The starting design is a nanobody that sits against a largely helical face of olivetolic acid cyclase from Cannabis sativa.

Target: MAVKHLIVLKFKDEITEAQKEEFFKTYVNLVNIIPAMKDVYWGKDVTQKNKEEGYTHIVEVTFESVETIQDYIIHPAHVGFGDVYRSFWEKLLIFDYTPRK

Starting binder: DVQLVESGGGLVQPGGSLRLSCAASESLANLLPMAWYRQGPGEQRELVAVITLTGFTKYADSVKGRFTISRDNAKNMVYLLMSNLRPEDTAVYYCNRFYEEPWGQGTQVTVSS

Computed backbone of the complex, before any changes:
Amino acid sequence: MAVKHLIVLKFKDEITEAQKEEFFKTYVNLVNIIPAMKDVYWGKDVTQKNKEEGYTHIVEVTFESVETIQDYIIHPAHVGFGDVYRSFWEKLLIFDYTPRK
Amino acid sequence: DVQLVESGGGLVQPGGSLRLSCAASESLANLLPMAWYRQGPGEQRELVAVITLTGFTKYADSVKGRFTISRDNAKNMVYLLMSNLRPEDTAVYYCNRFYEEPWGQGTQVTVSS
């Protein structure tokens, strides 16, 4: 069963909108490099119901299974992405779940 | 297909300087993070420096303060200015997009003590 990998982001205050756009464009391109990644989406929080926590953006990635998430985690392109961009975010929330009705 | 051609390597004395160049066959605006990598004798290829489209840079600890990456998007060029070179910097240097294949021929830098 497919697994949804959700990443909720708070960027550091100094990160510009152009840098955020590049961040997500670069992340989305990983789907072309890392076979385990399926369907990547991202967006900005449109209702802001929890804005006091400071999170503003979300990424959603589909994986075929929990095991394929490990393939993504250790992939050199994912490790390299983290090496370059971890200084952009202040904090993340990560959820991995299997969708149910 | 994007072609990336490295140049500017050579033989240099310790403490010397070199500027490496990377010419891209298409607009760097579509190439997003550009990076320099190097591979020393008998070593694994390692990331040396990265520059993003918006100009954010990151360096390996071993080269911080000595190397400067830059990009000229209008000329489709990426540069690596290397100063205060050490024998440990001897390697083939490669320009590439973020961990993509294939790799070019690279440019040899030799720092002779």
């Amino acid at each position: 069963m497919a697994v949804k990998h959700l990443i909720v982001l708070k960027f550091k205050d100094e990160i510009t909108e152009a840098q955020k756009e590049e961040f997500f464009k670069t992340y989305v391109n990983l789907v072309n490099i890392i076979p385990a990644m399926k369907d990547v989406y991202w967006g900005k929080d449109v209702t802001q119901k929890n804005k006091e926590e400071g999170y503003t953006h979300i990424v959603e990635v589909t994986f075929e299974s929990v095991e394929t998430i490990q393939d993504y985690i250790i992939h050199p392109a994912h490790v390299g992405f983290g090496d370059v961009y971890r200084s952009f975010w202040e904090k993340l929330l990560i959820f991995d779940y299997t969708p149910r009705k | 297909d994007v072609q990336l051609v490295e140049s500017g390597g050579g033989l240099v004395q310790p403490g010397g300087s070199l500027r490496l160049s990377c010419a891209a066959s298409e607009s760097l605006a579509n190439l997003l993070p550009m990076a320099w990598y190097r591979q020393g004798p008998g070593e694994q290829r390692e990331l040396v420096a990265v520059i993003t489209l918006t100009g954010f840079t990151k360096y390996a600890d071993s080269v911080k303060g000595r190397f400067t990456i830059s990009r000229d998007n209008a000329k489709n060029m990426v540069y690596l200015l290397m100063s205060n070179l050490r024998p440990e910097d001897t390697a083939v240097y490669y320009c590439n997009r973020f961990y993509e294949e294939p790799w070019g021929q690279g440019t040899q830098v030799t720092v002779s003590s």

Residues are numbered sequentially along each chain, without an antibody scheme. In CDR1, L32 and P33 rest on the target's K25 and T26. In CDR2, T52 and T54 hydrogen-bond to target E22, K58 bonds to the backbone of target D83, and V50 and F56 cover target V84. In CDR3, F98 and Y99 lie around target G80, while E100 bonds to target N29 and touches I33.

All structures and effects here are computed, by comparing predicted interfaces, and none is measured. Each variant is made from, and judged against, the best design so far, called the parent sequence.

## Variant 1: L32E

The predicted binding call for L32E is a loss. The CDR1 leucine leans on target K25, but with glutamate the binder has no reliable placement. Although an acid might pair with that lysine, repulsion from the target's E22 may matter more.

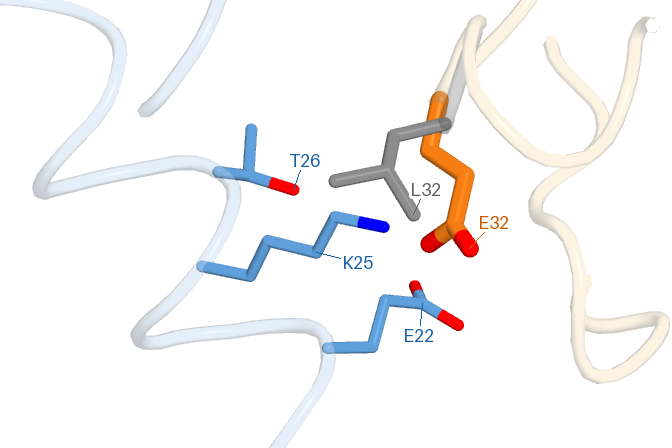
L32E with target E22, K25 and T26; close-ups show old side chains in gray, new ones in orange and target residues in blue. Throughout, dashed lines are the polar contacts of just the one model drawn; the text goes by what most predictions agree on, which may be fewer bonds.

## Variant 2: L53R

With L53R, predicted affinity stays about where it was. The CDR2 leucine only grazes target E22. Arginine gains a backbone hydrogen bond to E22 but brings positive charge close to target K25, and the two effects may cancel. Leucine stays.

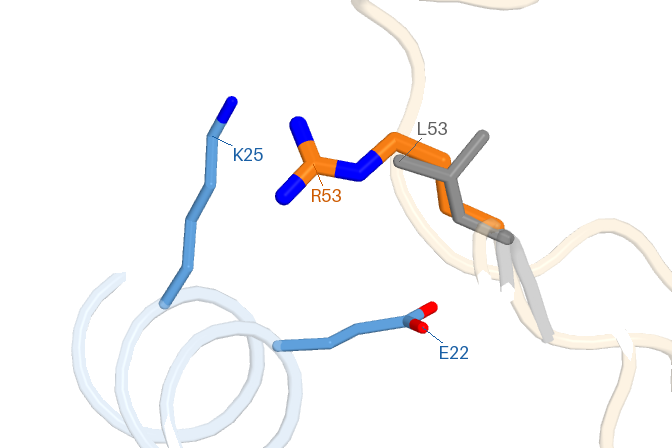
L53R with target E22 and K25.

## Variant 3: E100Y

E100Y is expected to leave binding essentially unchanged. Tyrosine keeps the CDR3 contact with target I33 and gives up the hydrogen bond to target N29, which suggests that this bond is dispensable. The replacement is not kept.

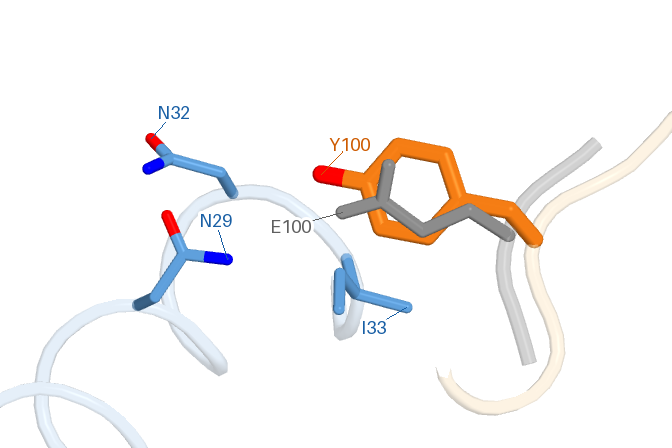
E100Y with target N29, N32 and I33.

## Variant 4: L32R

For L32R, the computed call is no real change. Arginine still lies against target K25 and adds T26, without displacing the parent sequence. That a base is tolerated where an acid is not fits the idea of repulsion by target E22.

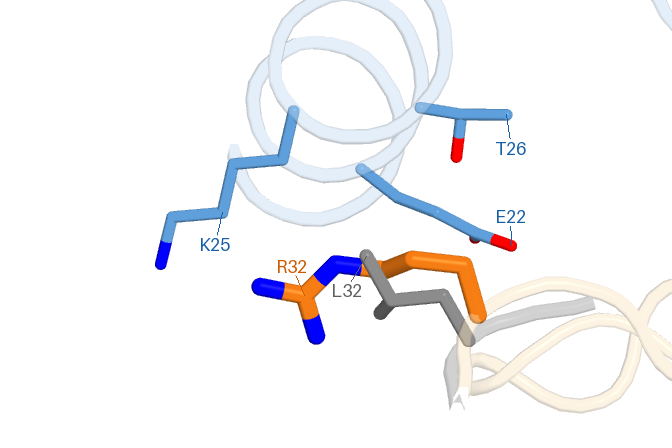
L32R with target E22, K25 and T26.

## Variant 5: Y99R

With Y99R, modelled affinity rises. The CDR3 tyrosine touches target P76, A77 and G80. Arginine keeps P76 and G80, exchanges A77 for V79 and forms a salt bridge with target D83. Its long stem can lie along the helix while its charged tip reaches the acid, a likely source of the gain.

Elsewhere, binder P33 picks up target V84 and binder F98 picks up T26 and L30, while binder L32 leaves K25 and F56 leaves V84. This variant becomes the parent sequence.

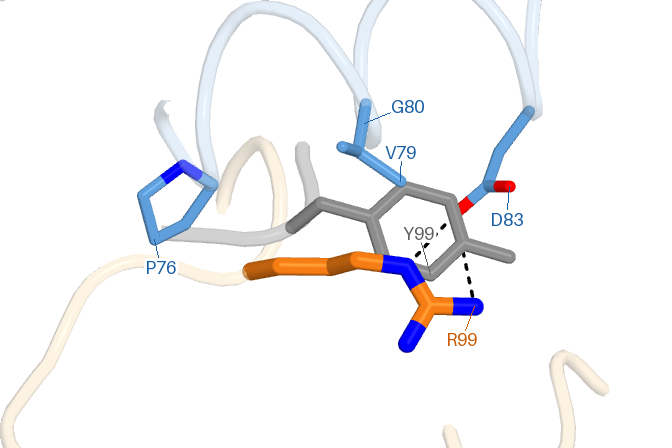
Y99R with target P76, V79, G80 and D83, the old binder laid onto the new pose.

## Variant 6: R99Y/E100R

R99Y/E100R is predicted to weaken binding. The restored tyrosine touches only target P76, and the salt bridge is gone. R100 settles on target I33, which the glutamate by now merely brushes. New contacts from binder L32 and T52 do not compensate, and binder P33 loses target V84. Removing R99 is the likeliest cause, though E100R is not tested alone.

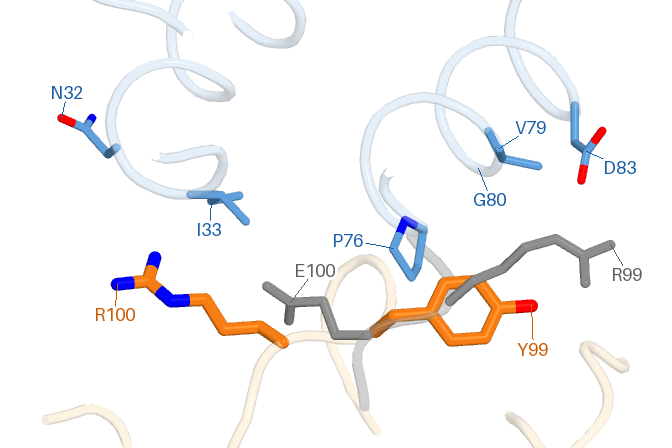
R99Y/E100R with target N32, I33, P76, V79, G80 and D83.

## Variant 7: L31Y/T52H

The predicted call for L31Y/T52H is a large loss, and no dependable complex emerges. In the parent sequence, binder L31 has no steady contact, whereas T52 lies against target E22 and hydrogen-bonds to it. Suspicion falls on T52H, but this pair cannot separate the two effects.

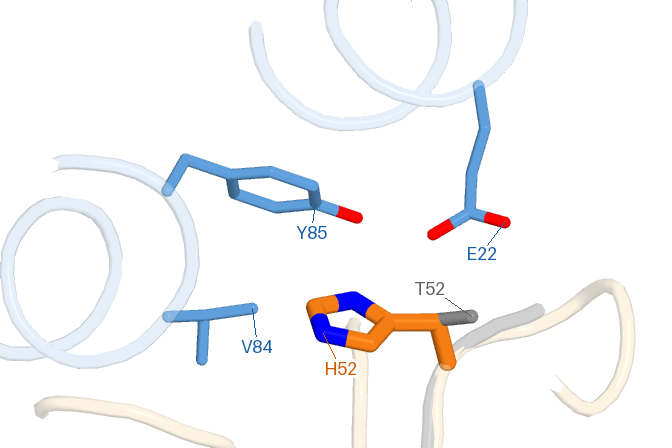
T52H with target E22, V84 and Y85, the variant laid onto the earlier design's pose.

## Variant 8: K58H

With K58H, computed affinity falls sharply. The CDR2 lysine reaches the backbone of target D83; with histidine, the binder's position becomes uncertain. A short, rigid ring may fit poorly where a slender chain lies easily.

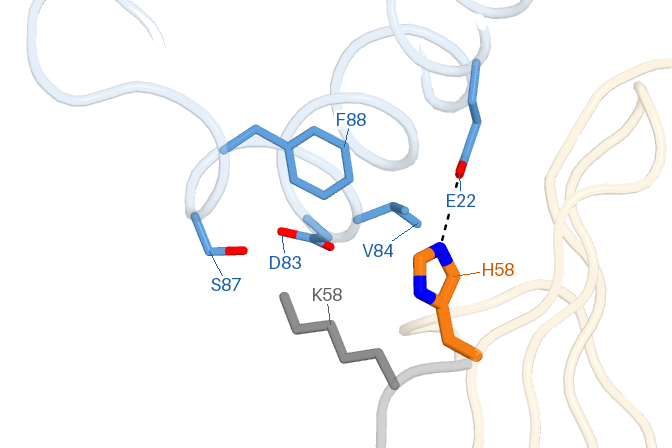
K58H with target E22, D83, V84, S87 and F88.

## Variant 9: P33M

P33M is expected to weaken binding. The CDR1 proline nestles against target T26, V84 and Y85, and methionine yields no trustworthy arrangement. Proline is compact and restrains the backbone, and either property could matter here.

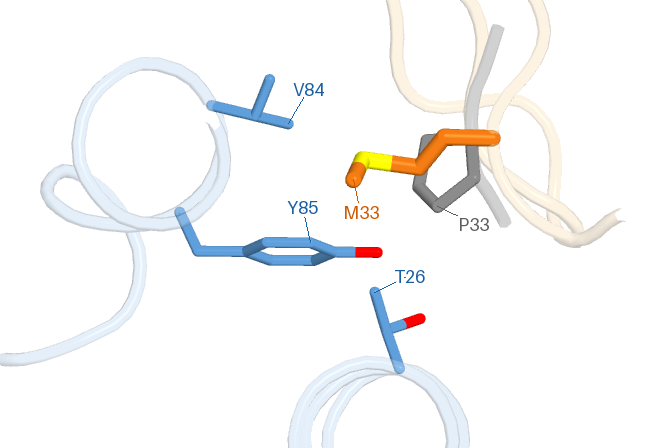
P33M with target T26, V84 and Y85.

## Variant 10: K58Y

For K58Y, the modelled result is a heavy loss. A convincing placement again disappears when a ring replaces the lysine that bonds to target D83. Poor accommodation of rings here would account for both histidine and tyrosine.

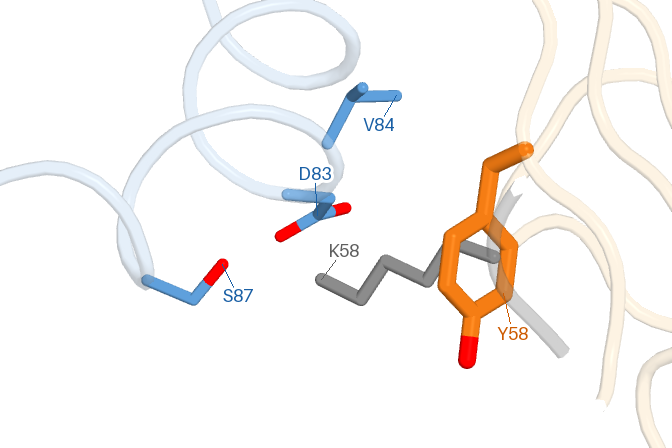
K58Y with target D83, V84 and S87.

## Variant 11: T52H

With T52H alone, predicted affinity drops steeply and the binder finds no settled position. This replacement is therefore enough to produce a loss like that of variant 7. Threonine offers target E22 a hydroxyl on a small side chain, and histidine is probably too bulky to substitute.

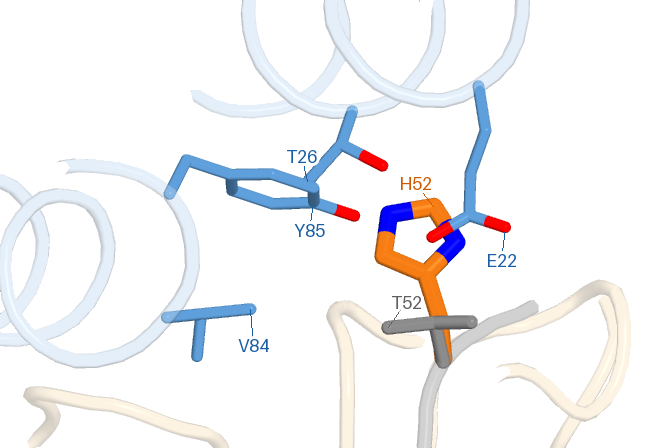
T52H with target E22, T26, V84 and Y85, the variant laid onto the earlier design's pose.

## Variant 12: F98M

F98M is predicted to strengthen binding. The CDR3 phenylalanine touches target T26, L30, A77, G80, F81 and V84, whereas methionine keeps only T26, G80 and F81. The contacts alone do not explain the gain; perhaps a flexible hydrophobic chain fits between the helices with less strain. M98 joins R99 in the parent sequence.

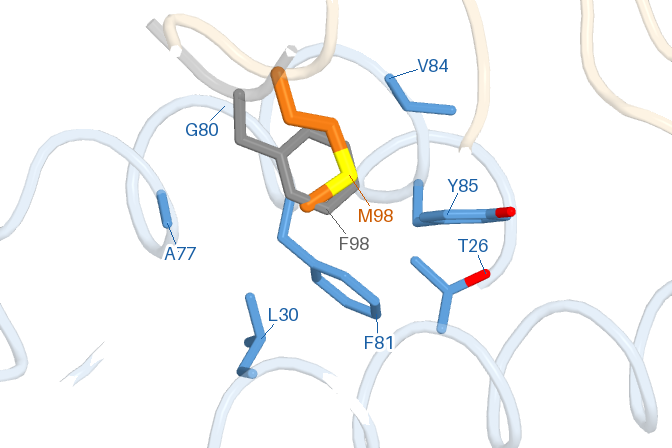
F98M with target T26, L30, A77, G80, F81, V84 and Y85.

## Variant 13: L32T/T54Q

The computed call for L32T/T54Q is a gain. Binder L32 only skims target T26, N29 and I33, while threonine sits against target E22 and hydrogen-bonds to it. At binder position 54, glutamine gives up threonine's side-chain bond to E22 but retains the backbone bond and the packing on target A18 and E22. It also adds packing and a backbone bond to target Q19.

Both replacements plausibly suit this polar stretch of helix, and neither can be credited separately. Both enter the parent sequence.

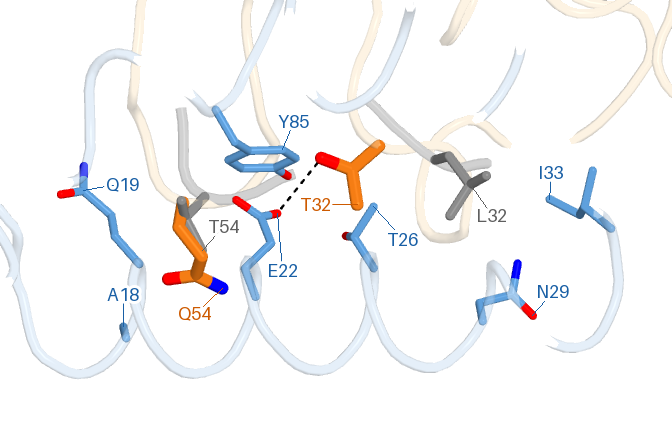
L32T/T54Q with target A18, Q19, E22, T26, N29, I33 and Y85.

## Variant 14: T52N

With T52N, modelled affinity falls a long way. Asparagine still hydrogen-bonds to target E22, but it packs there instead of on target Y85. Binder L53 loses its backbone bond to E22, and Q54 loses those to Q19 and E22. Taken with histidine, this suggests that threonine's compact shape positions the whole loop.

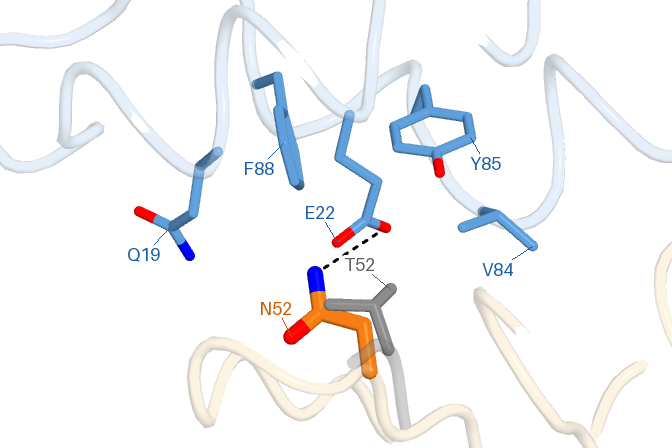
T52N with target Q19, E22, V84, Y85 and F88.

## Variant 15: Q54Y

Q54Y is expected to weaken binding. Tyrosine preserves the backbone bonds to target Q19 and E22 and still touches A18 and E22, but no longer packs on Q19. Glutamine's flexible polar arm seems to follow this surface better than a ring does.

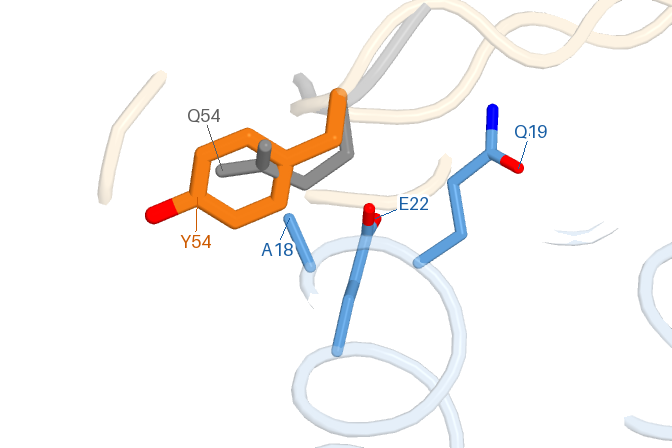
Q54Y with target A18, Q19 and E22.

## Variant 16: K58E

For K58E, the prediction is little or no change. Glutamate loses the bond to the backbone of target D83 and makes only glancing contact with target S87. Neither that bond nor the positive charge appears essential, so the losses with histidine and tyrosine more likely reflect shape. The parent sequence keeps lysine.

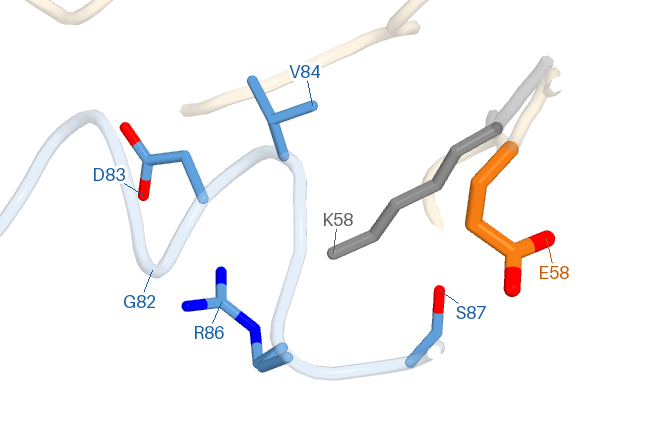
K58E with target G82, D83, V84, R86 and S87.

## Variant 17: P33V

With P33V, predicted affinity falls. Valine touches target V84 and Y85 just as proline does, and binder F56 regains V84, but binder T32 loses its hydrogen bond to target E22. Since methionine also fares worse, proline may serve to hold CDR1 in shape.

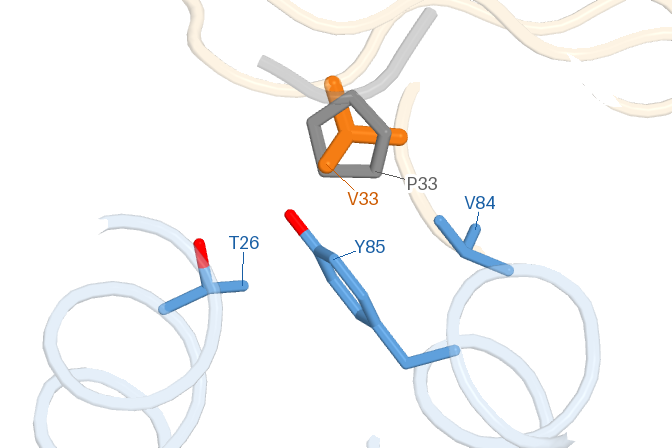
P33V with target T26, V84 and Y85.

## Variant 18: E100Q

E100Q is computed to strengthen binding. The glutamate has no lasting contact at this stage, whereas glutamine rests on target A77. A neutral amide is probably easier than a charged carboxylate to place against that small nonpolar residue. The replacement is kept.

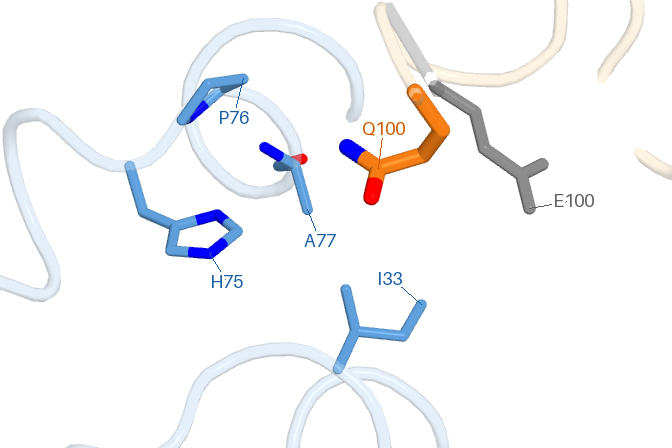
E100Q with target I33, H75, P76 and A77.

## The final design and what the target favors

The best design overall is variant 18, which carries L32T/T54Q/F98M/Y99R/E100Q. It is predicted to bind far better than the starting design, with a confidently modelled interface.

Final binder: DVQLVESGGGLVQPGGSLRLSCAASESLANLTPMAWYRQGPGEQRELVAVITLQGFTKYADSVKGRFTISRDNAKNMVYLLMSNLRPEDTAVYYCNRMRQEPWGQGTQVTVSS

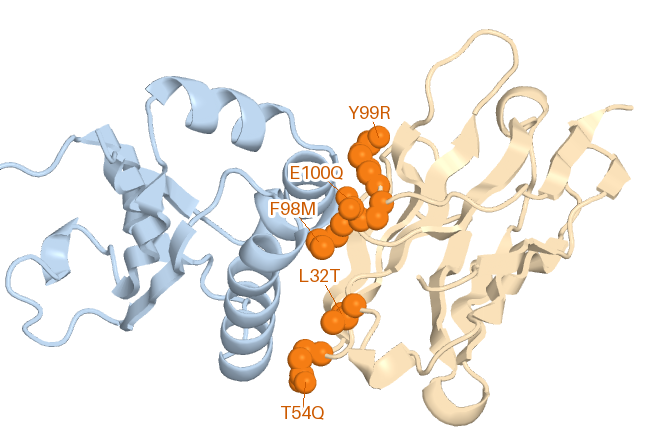
The final complex, with the target pale blue, the binder pale orange and side chains that differ from the start as orange spheres.

The predictions favor a binder that engages two acidic sites and the nonpolar surface between them. Target E22 takes hydrogen bonds from small hydroxyl side chains at binder positions 32 and 52 and through the CDR2 backbone, with Q54 extending the contact to target A18 and Q19. Target D83 pairs with binder R99 and also meets framework Y37 and L47.

Between these sites, the predictions prefer proline at binder position 33 against target V84 and Y85, and flexible methionine at 98 against target T26, G80 and F81. Binder V50 and F56, neither of them varied, cover target V84 and F88. Neutral glutamine at binder position 100 suits target A77, and position 58 accepts a flexible chain of either charge.

On the binder, the predictions argue against an acid at 32, rings at 52, 54 or 58, and giving up P33 or R99. Even asparagine in place of T52 is strongly disfavored, so keeping one hydrogen bond appears insufficient when the surrounding loop loses its own.